Client: My target is an ASCH domain-containing protein from Desulfovibrio: MNRFDSPVLISVKPHFSQLIADGKKTVELRKKIPANLIGRMVYIYSTRPDAKIIGFFEVKAVEYLPIEDLWLRVRAVACMNENDFFSYYSKKTTGYAIFFQEFVSLKKPISLCTLRKRKPGFIPPQNYHYINPDELLKGESPKLSL

The starting design is a 73-residue minibinder: DDDDRDAEDAMAVFMILHGLYKNGVSPTRAARLANRIVDDETSARERARYKRELKAFFRDHGLEMLDYYVDRR

Here is the predicted structure of the unmutated complex.
């Protein structure tokens, strides 16, 4: 699977999504990730009250580490206090760090309302899911052939 | 109305960006081009230039269907 197949969509709380958009947070921490993430475009859905896709990053690297090593690896750029980090991983021995260099903001964020107009029944991801641009084209718009 | 226009602009940016990125344009450049099309601060002359550039790129890559989104503004 190459980096151009399907973008991934993840949900991020507004506090953290803003830190990413400000360039302060350059890592996303997960317990579970999709396969073949390196080089893939990852869109951020900023959860309520924002409720919109705000932009994307391209995954630079993924590291899988024991939790204590992971903390030392990410603490400078995770924008997360130590207690919250270890609480997040309290039932895990290892975790994933998704590194990216640059977040790219959309000039026009895509609201949940807009997403549901284009894809009835759209539910923001609890973990992640793939975006199919053709599904968002439903209606009178031409399809994007791949 | 303005809400519908914003939604259509958002979809146009998304589709233009995706088309550029899938064909090798760096994320930063792709976003700049897509964002400038819907940016109210882009002058009519600049917008026309960006539209010509995008249409030429899409024609060269067999993506003329995306002209639909380029012509939103």

How does it sit?

Consultant: The structures are computed, so every effect on binding is a prediction rather than a measurement. The binder's first helix lays Met11, Phe14 and Leu17 across a hydrophobic surface including target Tyr43, Phe56, Ile110 and Leu136, while its Asp6 and Asp9 pair with target Lys108. Helix 2 meets the target loop around Lys107, and helix 4 reaches the target's tail. This is our first baseline; any variant that improves on the baseline replaces it.

Client: Binder Tyr21 rests against target Phe4 and Met41. What does Tyr21Val do?

Consultant: It strongly outperforms the start in silico and becomes the baseline. Valine has no steady partner, while binder Lys22 gains a salt bridge to target Asp134. The helix may settle differently, but the contacts hardly explain so large a gain.

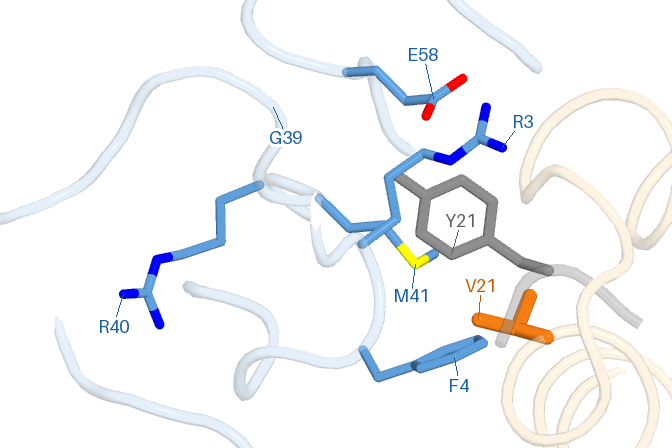
Tyr21Val near target Phe4 and Met41, with the old side chain gray, the new one orange and target residues blue. Here and below, any dashes link polar atoms that lie close in one sampled model; only those that persist from model to model count as bonds in the text.

Client: And Ala7Leu + Ala10Ser + Met11Gly? Ala7 grazes target Thr114, Ala10 meets target Lys108 and Ile110, and Met11 meets target Thr114 and Arg118.

Consultant: The predicted effect is strongly negative, with no reliable placement of the binder. Glycine and serine may weaken the helix, and leucine may crowd it.

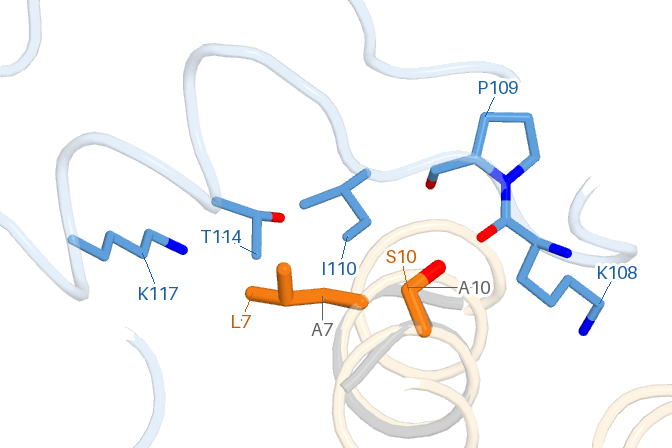
Ala7Leu + Ala10Ser overlaid on the earlier pose, near target Lys108, Ile110 and Thr114.

Client: What about His18Thr? The histidine touches target Met41 and Pro133 and hydrogen-bonds to target Tyr43.

Consultant: It underperforms badly in silico. Threonine only brushes target Tyr43 and Pro133, and binder Lys22 loses its salt bridge. In this setting, the shorter side chain seems unable to make the hydrogen bond.

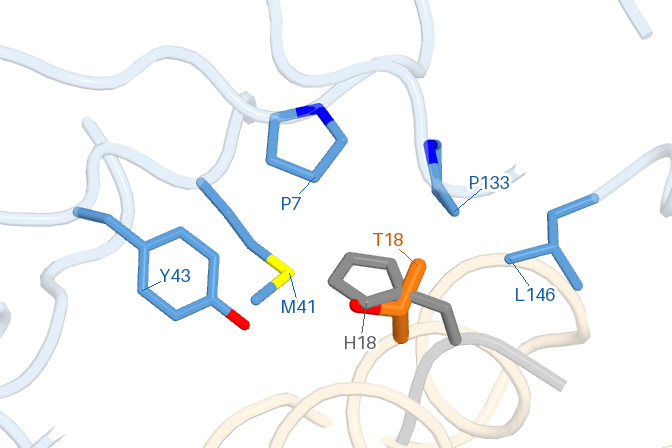
His18Thr beside target Met41, Tyr43 and Pro133.

Client: Binder Tyr68 just reaches target Glu140. How does Tyr68Arg fare?

Consultant: The predicted effect is neutral, so the baseline stays. Arginine finds no lasting partner despite the nearby acid.

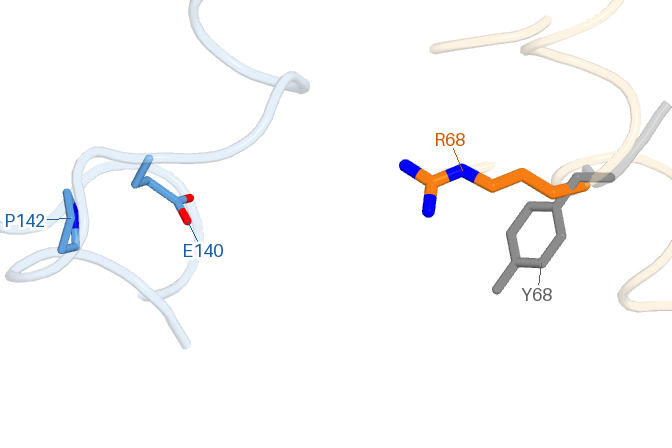
Tyr68Arg near target Glu140 and Pro142.

Client: Take Val21Tyr + Glu41Arg + Tyr69Phe. Val21 and Glu41 have no steady contacts, and Tyr69 leans on target Glu140.

Consultant: The predicted effect is positive, and all three swaps enter the baseline. The restored tyrosine sits differently, hydrogen-bonding to the backbone of target Asp5 and Met41. Phe69 meets target Leu144, a suitable nonpolar partner, while Arg41 lies near the like-charged target Lys107. No single swap can take the credit.

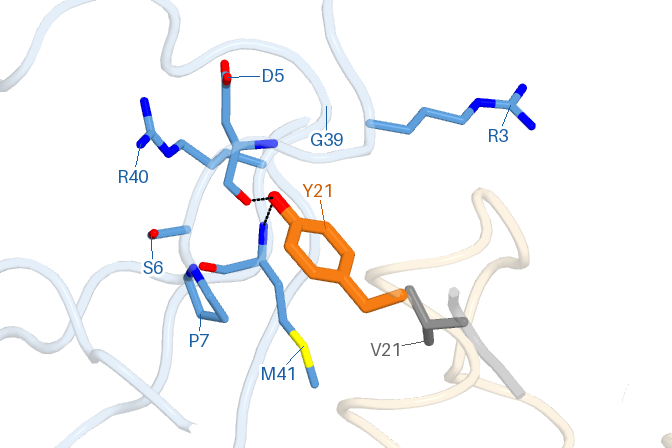
Val21Tyr among target Asp5, Pro7, Arg40 and Met41.

Client: How about Ala10Arg + Arg72Lys? Ala10 sits against target Lys108 and Ile110, and Arg72 pairs with target Glu140.

Consultant: This variant underperforms by a wide margin in silico. Arg10 adds a hydrogen bond to the backbone of target Pro109, but Lys72 loses the salt bridge. A bulky cation beside target Lys108 may also be costly.

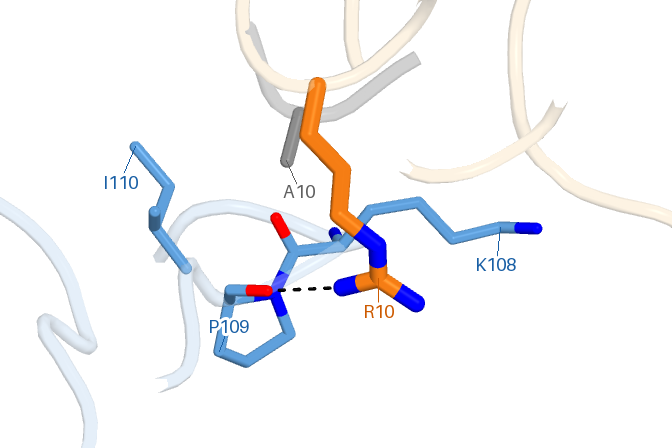
Ala10Arg beside target Lys108, Pro109 and Ile110.

Client: And Ala31Tyr + Arg32His + Arg73Glu? Ala31 touches target Phe56, Arg32 pairs with target Glu102, and Arg73 lies near target Lys108.

Consultant: The predicted effect is sharply negative, and no convincing complex emerges. Tyrosine may not fit where alanine sits, though the swaps aren't separated.

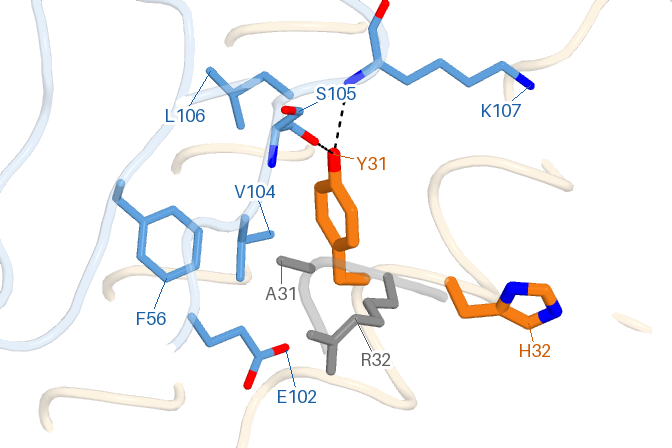
Ala31Tyr + Arg32His near target Phe56, Glu102 and Val104.

Client: Binder Arg41 is close to target Lys107, another positive charge. What happens with Arg41Met?

Consultant: In silico, it underperforms heavily. Methionine makes no steady contact, and binder Tyr21 loses its bond to target Asp5. Removing a repulsion might be expected to help, so local contacts don't explain this.

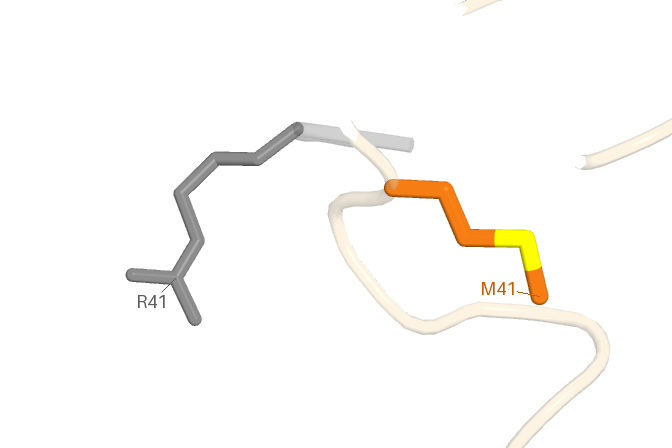
Arg41Met, with the old binder overlaid on the new pose.

Client: Consider Phe14Tyr + Leu17Met + Val38Ile. Phe14 nestles among target Tyr43, Ile110, Pro133 and Leu136; Leu17 meets target Met41 and Phe56; Val38 meets target Lys107 and Lys108.

Consultant: The predicted effect is very negative, leaving the binder's position uncertain. These sites may be too snug even for conservative swaps, and burying a hydroxyl is generally expensive.

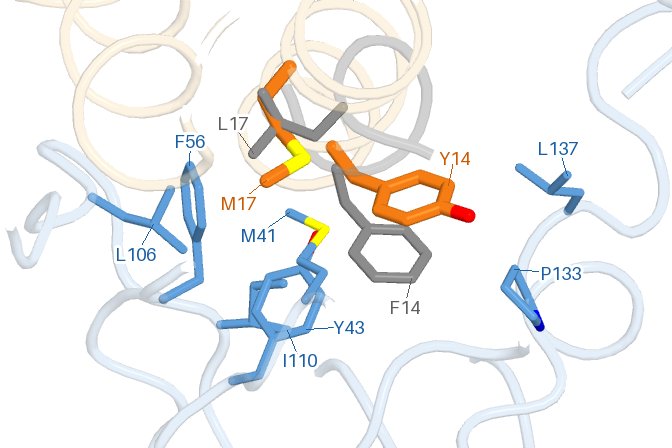
Phe14Tyr + Leu17Met overlaid on the earlier pose, near target Tyr43, Phe56 and Ile110.

Client: Binder Arg32 forms a salt bridge with target Glu102. What does Arg32Leu do?

Consultant: It comes out level in silico and isn't kept. Leucine merely skims target Val104, suggesting that the salt bridge is dispensable.

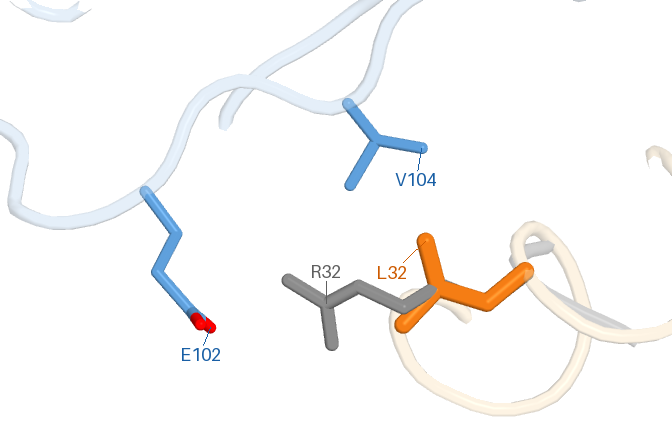
Arg32Leu beside target Glu102 and Val104.

Client: What of Asp6Pro + Met11Thr + Val13Leu? Asp6 pairs with target Lys108, Met11 spans target Ile110, Thr114, Arg118 and Leu136, and Val13 grazes target Leu106.

Consultant: The variant greatly underperforms in silico. Thr11 hydrogen-bonds to target Arg118 and Leu13 settles against target Leu106, but binder positions 6 and 9 both lose their salt bridges. Those losses and the missing methionine packing probably outweigh the gains.

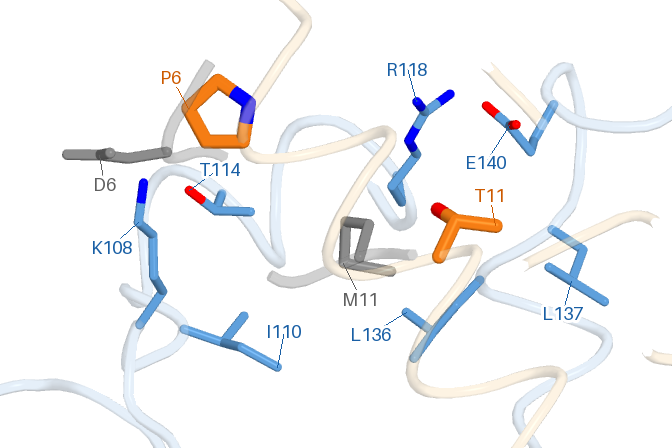
Met11Thr + Asp6Pro near target Lys108, Thr114 and Arg118.

Client: And His18Thr + Arg72Met? His18 now rests only on target Pro133, and Arg72 pairs with target Glu140.

Consultant: This pair outperforms in silico and becomes the baseline. Thr18 hydrogen-bonds to target Tyr43 and fits against target Pro7 and Pro133, while Met72 has no steady partner. Earlier, His18Thr costs a bond to Tyr43; here it supplies one. Its value seems to depend on context, perhaps the restored binder Tyr21, though Arg72Met may contribute.

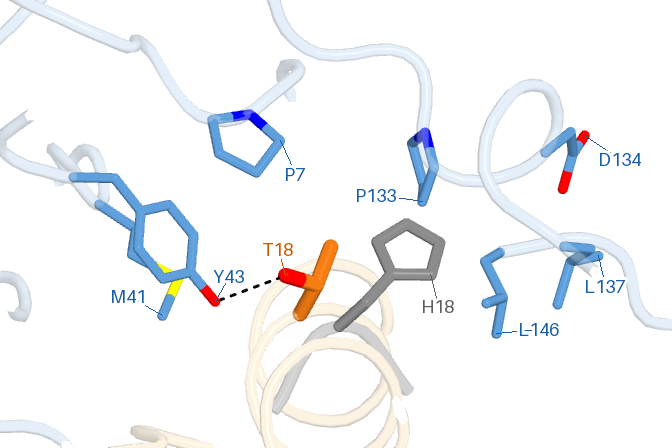
His18Thr among target Pro7, Tyr43 and Pro133.

Client: Binder Ala7 touches target Thr114, and binder Asn23 brushes target Phe4. How does Ala7Leu + Asn23Phe do?

Consultant: The predicted effect is strongly negative, with no dependable binding arrangement. Both variants containing Leu7 behave this way, hinting at limited room, although neither isolates it.

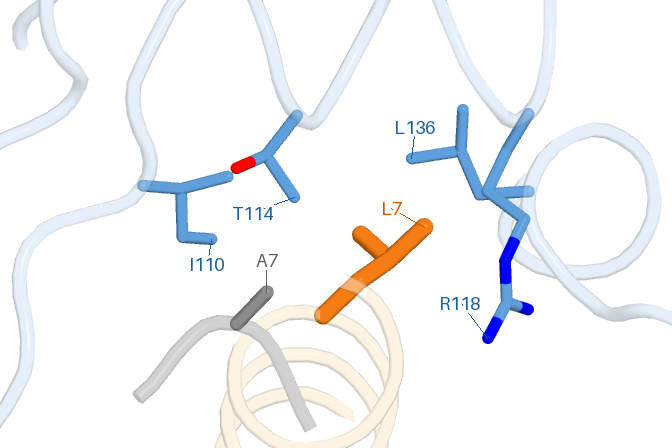
Ala7Leu near target Ile110, Thr114 and Arg118.

Client: What about Tyr21Phe + Asn35Thr? Both original residues hydrogen-bond to the target backbone, Tyr21 at Asp5 and Asn35 at Ser105 and Lys107.

Consultant: It underperforms severely in silico. Phe21 keeps most of the ring's packing and Thr35 still touches target Lys107, but those hydrogen bonds vanish. The tyrosine hydroxyl, the asparagine amide or both probably help position the binder.

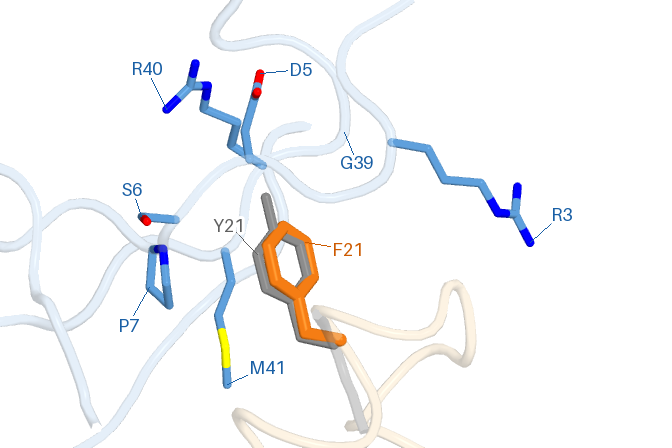
Tyr21Phe among target Asp5, Pro7, Arg40 and Met41.

Client: Take Ala7Gly + Ala10Met + Leu17Gln. Ala7 meets target Thr114, Ala10 target Lys108 and Ile110, and Leu17 target Phe56.

Consultant: A large negative effect is predicted, and the binder can't be placed reliably. Plausible causes are a looser helix, crowding at position 10 and a polar group facing an aromatic ring.

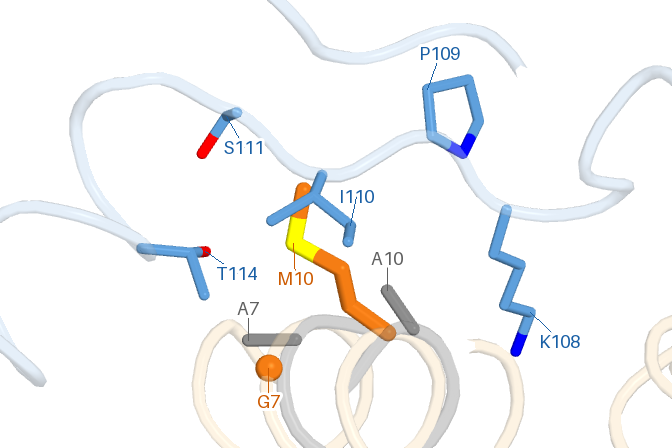
Ala10Met + Ala7Gly overlaid on the earlier pose, near target Lys108, Ile110 and Thr114.

Client: And Gly24Ala + Arg73Ala? Gly24 skims target Arg3 and Phe4, while Arg73 sits near target Lys108.

Consultant: The predicted effect is negligible, so neither is kept. Ala24 grazes target Arg3 and Ala73 has no steady contact. The like-charge pairing apparently costs little.

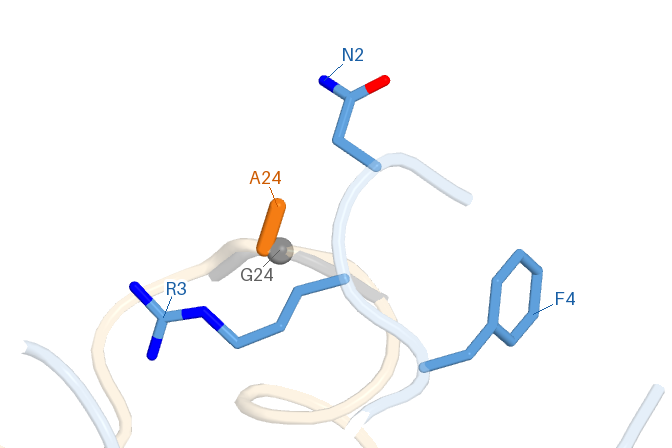
Gly24Ala near target Asn2, Arg3 and Phe4.

Client: How about Asp6Glu + Ser26Ile? Asp6 pairs with target Lys108, and Ser26 hydrogen-bonds to target Glu58.

Consultant: It underperforms drastically in silico, yielding no trustworthy complex. Isoleucine lacks serine's hydroxyl, and the longer glutamate may misplace its charge; either could be responsible.

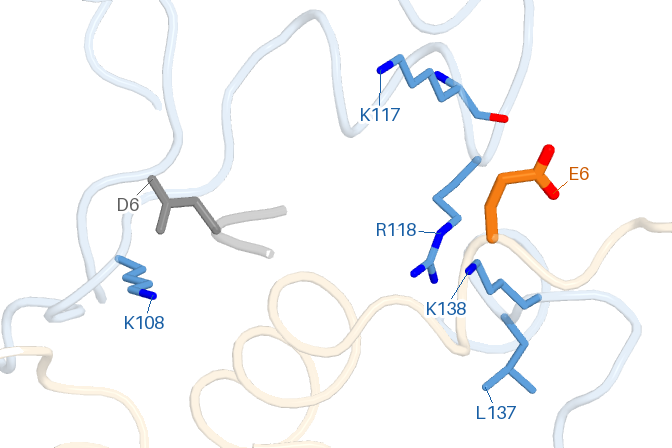
Asp6Glu overlaid on the earlier pose, with target Lys108, Lys117 and Arg118.

Client: What does Gly24His do, given that glycine's light contact with target Arg3 and Phe4?

Consultant: It roughly matches the baseline in silico and isn't adopted. Histidine only brushes target Asp5, consistent with a tolerant edge position.

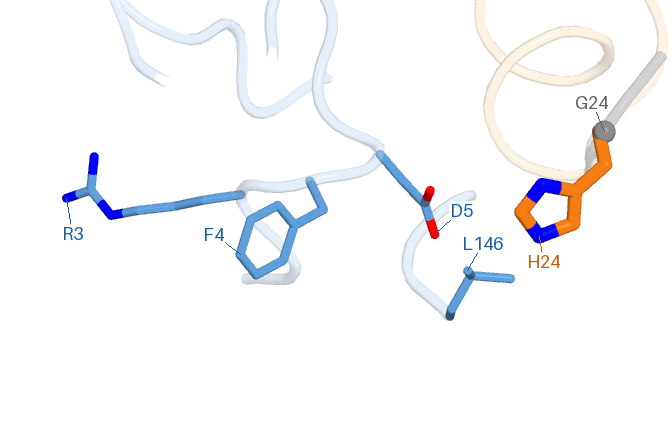
Gly24His near target Arg3, Phe4 and Asp5.

Client: Consider Thr28Met + Met65Val + Leu66Ile. Thr28 hydrogen-bonds to target Glu58 and touches target Val104, Met65 meets target Leu144, and Leu66 has no steady partner.

Consultant: The predicted effect is negative. Met28 spreads across target Phe56, Glu58, Glu102 and Val104 but loses the hydrogen bond. Ile66 takes over at target Leu144 as Val65 withdraws, and helix 1 loses some packing. The added surface apparently doesn't repay those losses.

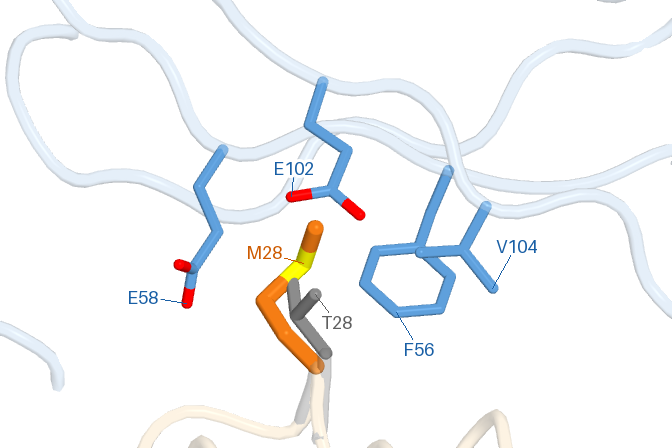
Thr28Met among target Phe56, Glu58, Glu102 and Val104.

Client: Which design comes out best overall?

Consultant: The one carrying His18Thr + Glu41Arg + Tyr69Phe + Arg72Met, with Tyr21 restored. It far outperforms the start in silico, and its interface is modeled with confidence: DDDDRDAEDAMAVFMILTGLYKNGVSPTRAARLANRIVDDRTSARERARYKRELKAFFRDHGLEMLDYFVDMR

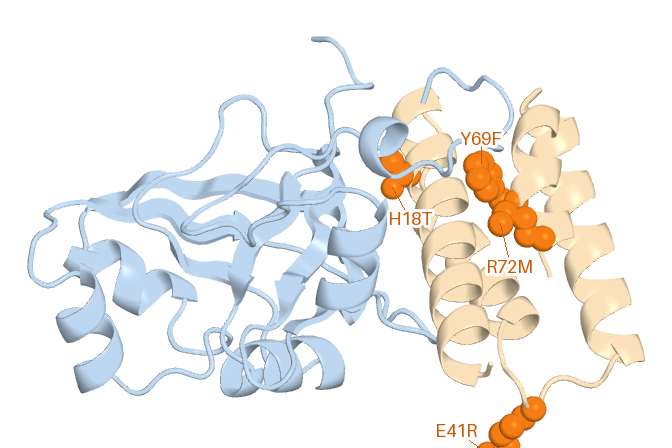
The final complex, with the target pale blue, the binder pale orange and side chains that differ from the start as orange spheres.

Client: So what does this target want from a binder?

Consultant: The predictions favor a hydrophobic helix face built from binder Met11, Phe14, Met15 and Leu17, with small alanines at 7, 10 and 31. Around it, they favor binder Asp6, Asp9, Asp39 and Asp40 facing target Lys107 and Lys108, and nonpolar binder Met65 and Phe69 against target Leu144.

They also favor well-placed hydrogen bonds: binder Tyr21 and Asn35 to the target backbone, binder Ser26 and Thr28 to target Glu58, and binder position 18 to target Tyr43. The better residue at 18 and 21 depends on the surrounding design.

Variants that enlarge those alanines, make the core polar or trade away hydrogen bonds tend to fare poorly, though most of that evidence comes from combined swaps. Binder positions 24, 32, 68 and 73 tolerate some change, but avoid replacing Arg41 with methionine, however unhelpful its charge looks.